A nanobody against a nuclear transport factor 2 family protein

The surface covered by this nanobody was a patchwork of helix, strand and loop, with aromatic and aliphatic side chains lying among polar ones. It belonged to a nuclear transport factor 2 family protein from Gammaproteobacteria. All structures and binding outcomes here were computed, and none was measured.

The target sequence: MSTEASCKLDIMEVMSRYALASDNKNYDLLRSLFSDDATISMQFDSDFLGGQGVHFDDPASFIAFVKETATVYRASQHLLGNPLIDVDGEVASIRVNLIGTAFYQDTSTPDTTLYGFYEVALAKMPGSWKIQKLTFTSIGSK

The starting nanobody, our first lead: QVQLVESGGGLVQPGRSLRLSCAASGYKTGFIIAAWYRQAPGKQRELVASILGSIYKKYADSVKGRFTISRDNGKNTVYLQMNSLKPEDTAVYYCNVKPGNYWGQGTQVTVSS

In silico complex, binder last:
Amino acid sequence: MSTEASCKLDIMEVMSRYALASDNKNYDLLRSLFSDDATISMQFDSDFLGGQGVHFDDPASFIAFVKETATVYRASQHLLGNPLIDVDGEVASIRVNLIGTAFYQDTSTPDTTLYGFYEVALAKMPGSWKIQKLTFTSIGSK
Amino acid sequence: QVQLVESGGGLVQPGRSLRLSCAASGYKTGFIIAAWYRQAPGKQRELVASILGSIYKKYADSVKGRFTISRDNGKNTVYLQMNSLKPEDTAVYYCNVKPGNYWGQGTQVTVSS
Repeated sequence: MSTEASCKLDIMEVMSRYALASDNKNYDLLRSLFSDDATISMQFDSDFLGGQGVHFDDPASFIAFVKETATVYRASQHLLGNPLIDVDGEVASIRVNLIGTAFYQDTSTPDTTLYGFYEVALAKMPGSWKIQKLTFTSIGSK
Repeated sequence: QVQLVESGGGLVQPGRSLRLSCAASGYKTGFIIAAWYRQAPGKQRELVASILGSIYKKYADSVKGRFTISRDNGKNTVYLQMNSLKPEDTAVYYCNVKPGNYWGQGTQVTVSS
């Protein structure tokens, strides 16, 4: 049987793989982290998207969006920190801060650093924890 | 360097249409988000419409159903189709693109009899 501490480590690994997949543009890995029925929402600050949110009813539409928008980066880094994880049987949640930096293919465009946090609901499935709901909230950028 | 040039503004009677264009040059890989803002004399600049990637479009309530934002794949050009124009649409219209947060110089739209 998994301990609560072991489950928390596995859940943090899921989020670490989310960051790795995003930064490496590894969309197969990124897709594998989500359950088929997962939803994704993001609310950005006014400096990035005019203060408007986006919502995806399935992982395929989210990944298509990420793939399209990632073409402008030559590199990015998602740095996650201060995780708070609750595990209740086969469901769990994590809140984790993000400092995300984008380096553009057009080197005359200044780097962007995004500050915010993820709130993620997960379910234990055969072989691993899967993301069922992911919400990102931006608190600022520069 | 990235430069934005708006065009398509002018004087038009109420109920008529205009199509604004914003051409971005020097953008090596293109924009992620493009937006149209407008500013009437004595008012704050307001978001009119935005497009994120190719699928997420948002509109100010005052223009929903009348204005359509679109983009031209491969040309770094964004458009604003403005139908059923009203006098309250009179403003300087600016385009903005990200990454980089680049702005155009603006194009005047005047709707009057």

Residues were numbered sequentially along each chain, without an antibody numbering scheme.

1. The first design changed Lys28 to Thr and Thr29 to Gly in CDR1, and one would expect it to bind more tightly than the start. Lys28 had rested against the target's Asp106, and threonine reached Gln105 as well. Gly29 gave up packing on the target's Val72 and Gln105, but its backbone hydrogen-bonded to Thr71. Smaller residues may have let the loop settle closer. Both mutations went forward in the current lead.

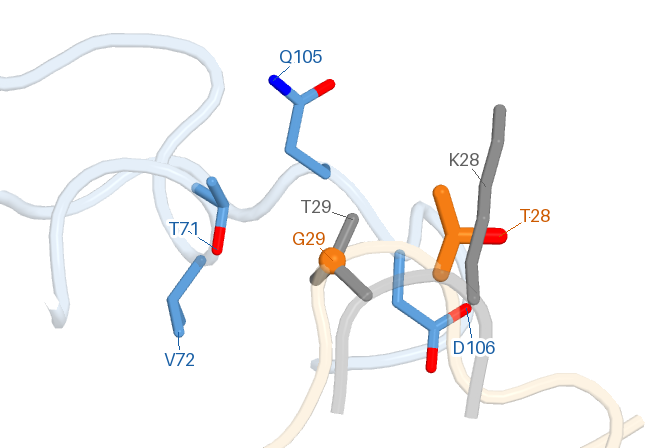
Lys28 to Thr and Thr29 to Gly near the target's Thr71, Val72, Gln105 and Asp106, with old side chains gray, new ones orange and target residues blue. These views use one predicted model apiece and draw its polar contacts as dashes; the text follows the consensus of the predictions, so the two can differ.

2. With Ile33 to Arg in CDR1 and Ser54 to Thr in CDR2, the complex was likely about as tight as the current lead's. Arg33 kept isoleucine's contact with the target's Leu49, hydrogen-bonded to its backbone and touched Gly50. Thr54 preserved serine's hydrogen bonds to the target's Glu68 and added packing. The extra contacts brought no evident gain, and the lead stood.

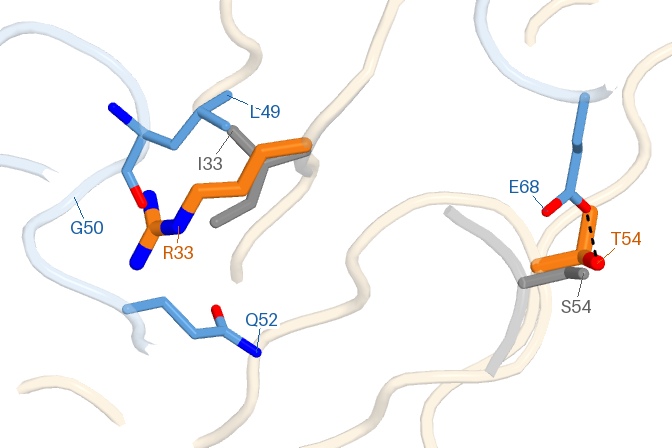
Ile33 to Arg and Ser54 to Thr, with the target's Leu49, Gly50, Gln52 and Glu68.

3. Changing Leu52 to Gln in CDR2 and Tyr102 to Ser in CDR3 was expected to make binding far weaker. No reliable pose emerged. Leu52 had lain against the target's Gln52, Val54 and Phe65, while Tyr102 had hydrogen-bonded to Thr109 and the Ser108 backbone. A polar amide may have suited that greasy patch poorly, or serine may have been too short.

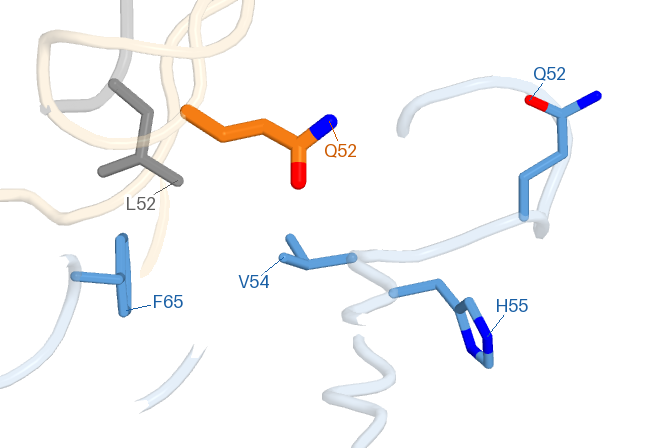
Leu52 to Gln, with the target's Gln52, Val54, His55 and Phe65.

4. Introduced into CDR1, Gly29 to Phe and Ile32 to Pro severely impaired predicted binding. The nanobody could not be placed with confidence. Gly29 had bonded to the target's Thr71, and Ile32 had nestled among Leu49, Thr69, Val72 and Tyr73. The ring might have crowded the helix, or proline might have distorted the loop.

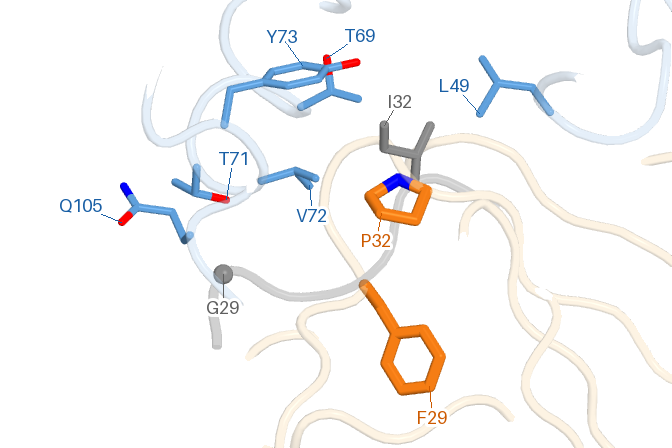
Gly29 to Phe and Ile32 to Pro, overlaid on the lead's pose near the target's Thr69, Thr71, Val72 and Tyr73.

5. For Ser54 to Lys in CDR2 with Pro99 to Phe in CDR3, the prediction was strongly unfavorable. The binding geometry was left uncertain. Ser54 had hydrogen-bonded to the target's Glu68, and Pro99 had fitted against Val72, Tyr104 and Thr109. Lysine could in principle pair with glutamate, so suspicion fell on the loss of the compact, rigid proline, though neither mutation was tested alone.

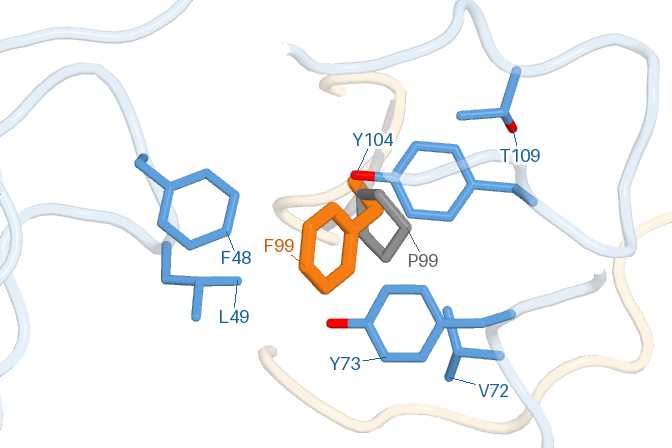
Pro99 to Phe, overlaid on the lead's pose near the target's Val72, Tyr104 and Thr109.

6. The sequence containing Ile33 to Leu and Ser54 to Gln bound, as modelled, about as tightly as the current lead. Leucine touched the target's Leu49 just as isoleucine had. Gln54 lost the side-chain hydrogen bond to the target's Glu68, but packed against it and kept the backbone bond, suggesting that the hydroxyl was dispensable. Neither mutation was kept.

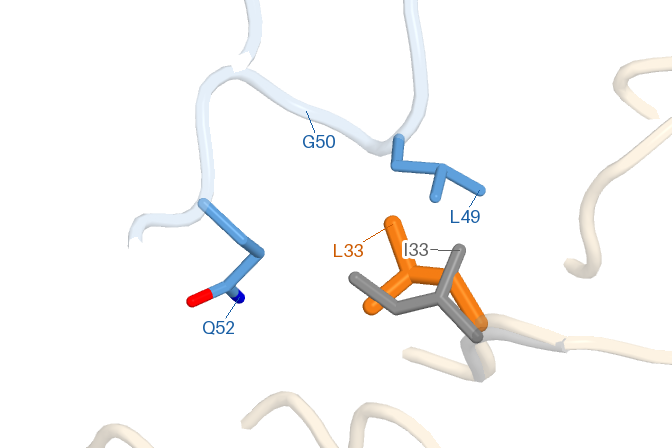
Ile33 to Leu, with the target's Leu49, Gly50 and Gln52.

7. One would expect the design with Leu52 to Ala and Pro99 to Arg to bind far more weakly than the current lead. It gave no trustworthy complex. Alanine offered little of leucine's surface for the target's Val54 and Phe65, and arginine put a long, charged chain where proline had met Val72 and Tyr104. Either could have undone the nonpolar packing.

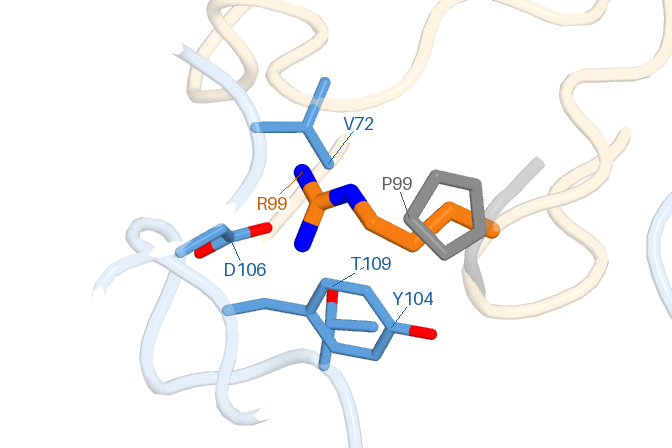
Pro99 to Arg, overlaid on the lead's pose near the target's Val72, Tyr104 and Thr109.

8. The complex bearing Gly53 to Leu in CDR2 and Gly100 to Pro in CDR3 was likely much looser. Both glycines had only grazed the target. Leu53 now pressed on its Phe65, Glu68 and Thr69, and Pro100 on Thr109. Meanwhile the binder's Thr28, Ile32 and Pro99 lost contact with the target's Gln105, Thr69 and Val72, respectively. Filling these spaces perhaps displaced better contacts or strained the loops.

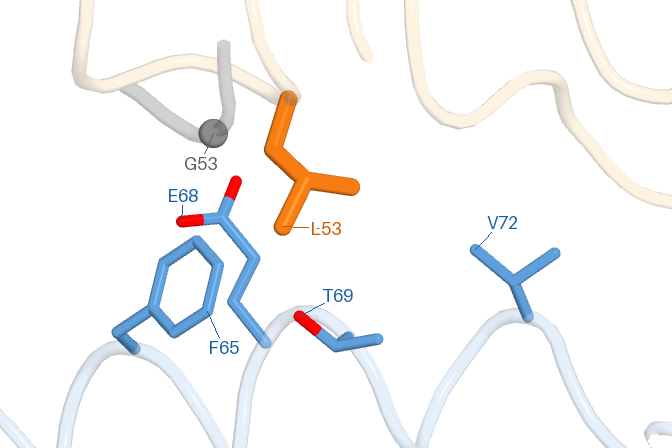
Gly53 to Leu, with the target's Phe65, Glu68, Thr69 and Val72.

9. Adding Gly30 to Arg in CDR1 and Tyr102 to Gln was predicted to weaken binding greatly. No dependable pose was found. Gly30 had only brushed the target's Val72, possibly leaving no room for arginine, and glutamine may not have reproduced tyrosine's hydrogen bonds to the loop around Thr109.

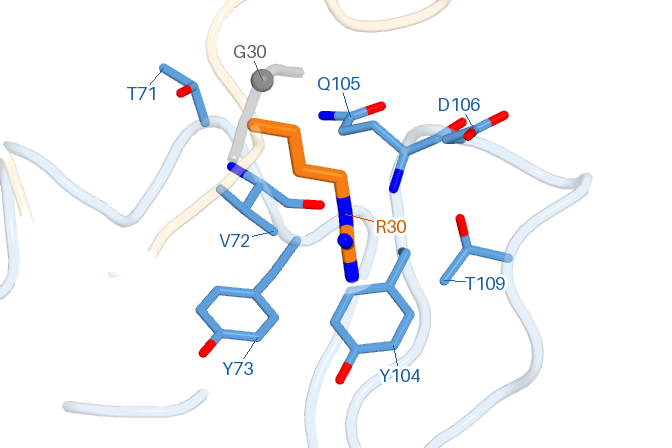
Gly30 to Arg, overlaid on the lead's pose near the target's Thr71, Val72 and Tyr73.

10. Together, Thr28 to Ser and Ser50 to Asp impaired computed binding. Ser28 retained threonine's contacts with the target's Gln105 and Asp106. In CDR2, Asp50 hydrogen-bonded to the target's Gln52, which serine had scarcely reached, while the binder's Lys58 lost its contact there. The cost of partly burying a carboxylate may have outweighed the new bond.

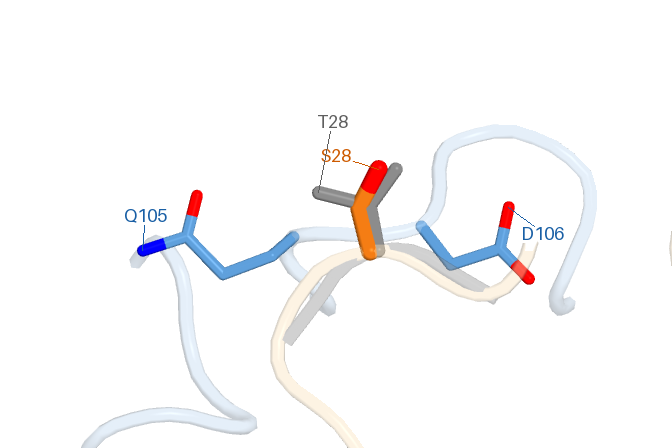
Thr28 to Ser, with the target's Gln105 and Asp106.

11. For Gly26 to Glu in CDR1 with Gly100 to Leu, the prediction was little net effect. Like the glycines, the new residues only skimmed the target's Asp106 and Thr109, respectively. The pose shifted, however: the binder's Thr28 traded its packing for a backbone hydrogen bond to the target's Asp106, and Ile32 reached the target's Phe65. Gains and losses apparently balanced, and the lead was unchanged.

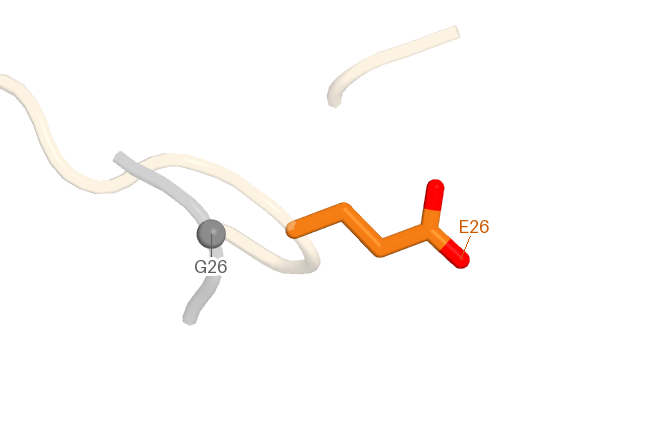
Gly26 to Glu, with no target residue near enough to be drawn.

12. The sequence containing Tyr56 to Phe and Lys58 to Asn, both in CDR2, bound more tightly in the prediction. Without the hydroxyl, the binder's ring lost its hydrogen bond to the backbone of the target's His55, but stayed on the target's Val54 and Phe56 and gained Phe65. Position 58 moved from the target's Gln52 to Leu49. The binder's Ser50 and Leu52 also engaged the target's Phe48. Better seating on this hydrophobic patch was a plausible explanation, and the pair entered the current lead.

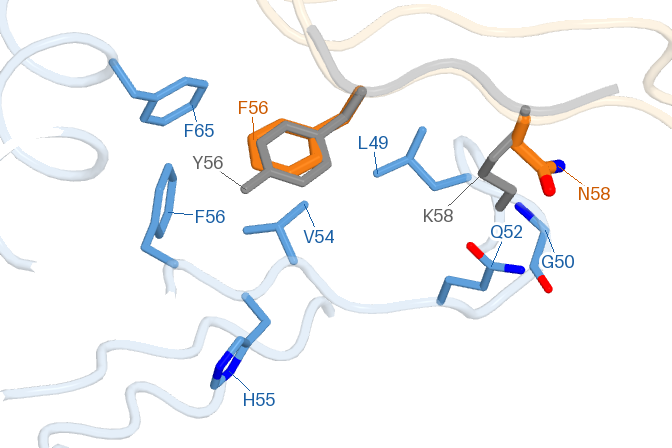
Tyr56 to Phe and Lys58 to Asn, with the target's Leu49, Gln52, Val54, His55, Phe56 and Phe65.

13. With Gly30 to Pro and Pro99 to Phe, one would expect far weaker binding than with this new lead. The pose was unresolved. Proline would have stiffened the backbone beside the target's Val72, while phenylalanine may again have been too bulky against Tyr104 and Thr109.

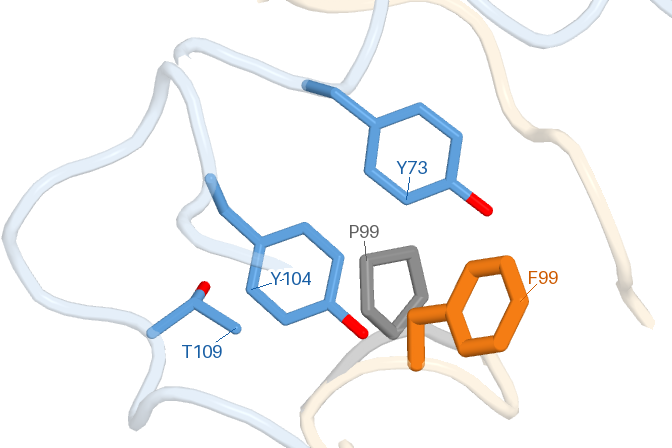
Pro99 to Phe, overlaid on the lead's pose near the target's Tyr73, Tyr104 and Thr109.

14. The complex carrying Ile32 to Val and Pro99 to Phe was likely far looser. Again no convincing arrangement appeared. Valine shortened the side chain that had met the target's Thr69, Val72 and Tyr73, and phenylalanine replaced the proline against Tyr104, a mutation that accompanied an uncertain pose whatever its partner.

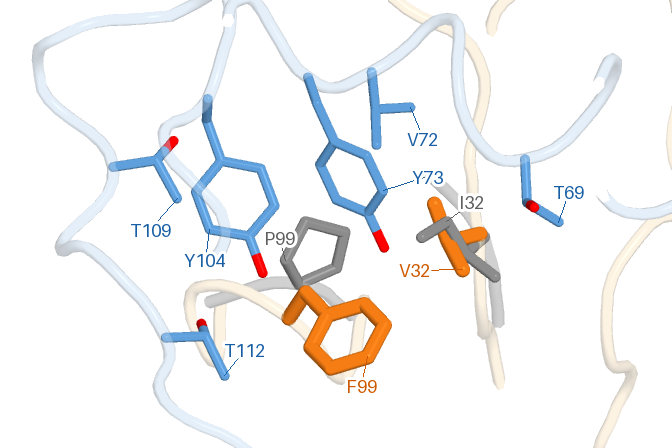
Ile32 to Val and Pro99 to Phe, with the target's Thr69, Val72, Tyr73, Tyr104 and Thr109.

15. Combining Ile32 to Val with Lys98 to Val in CDR3 was expected to make binding much weaker. Val32 still touched the target's Thr69 and Val72 but fell short of Tyr73. Neither lysine nor valine at 98 held a steady target contact, yet the binder's Ser50 and Leu52 let go of the target's Phe48. The shorter residue at 32 may have mattered, as may an indirect effect of 98 on loop shape.

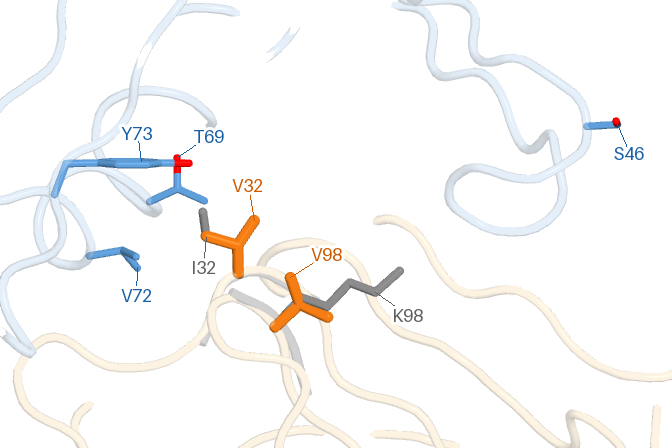
Ile32 to Val and Lys98 to Val, with the target's Ser46, Thr69, Val72 and Tyr73.

The best design overall was the twelfth, carrying Lys28 to Thr, Thr29 to Gly, Tyr56 to Phe and Lys58 to Asn. It was predicted to bind far better than the start, with moderate confidence in its interface.

Its sequence: QVQLVESGGGLVQPGRSLRLSCAASGYTGGFIIAAWYRQAPGKQRELVASILGSIFKNYADSVKGRFTISRDNGKNTVYLQMNSLKPEDTAVYYCNVKPGNYWGQGTQVTVSS

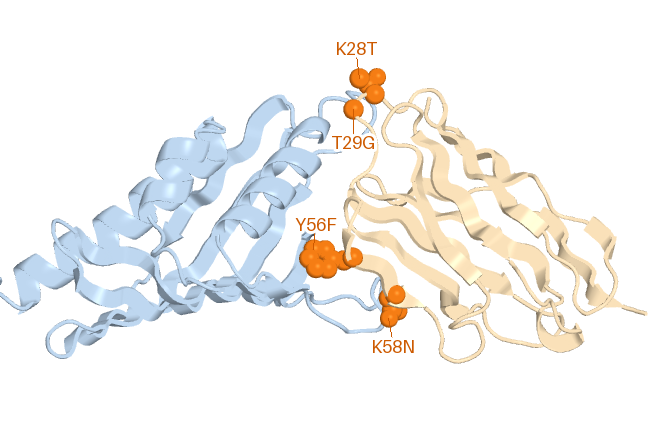
The whole final complex, with the target pale blue, the binder pale orange and side chains that differ from the start as orange spheres.

So what did this target want? Mutations always came in pairs, so individual preferences remained inferences. The predictions favored hydrophobic side chains at the center: Leu52 against the target's Phe44, Phe48, Leu49 and Phe65, the binder's Phe56 against the target's Val54, Phe56 and Phe65, and Ile32 against Thr69, Val72 and Tyr73. In CDR3 they favored compact Pro99 on the target's Tyr104 and Tyr102 hydrogen-bonding to Thr109. Around these, the binder did best with small or neutral polar residues: Thr28 by the target's Asp106, Gly29 by its helix, Ser50 bonding to its Phe48 backbone, Ser54 to its Glu68 and Asn58 on its Leu49. Binder positions 26, 33 and 54 tolerated some variety. The predictions argued against shrinking 32 or 52, making 52 polar, replacing Pro99 or Tyr102, putting an acid at 50, and adding bulk or proline where glycines 29, 30 and 53 lay close to the target.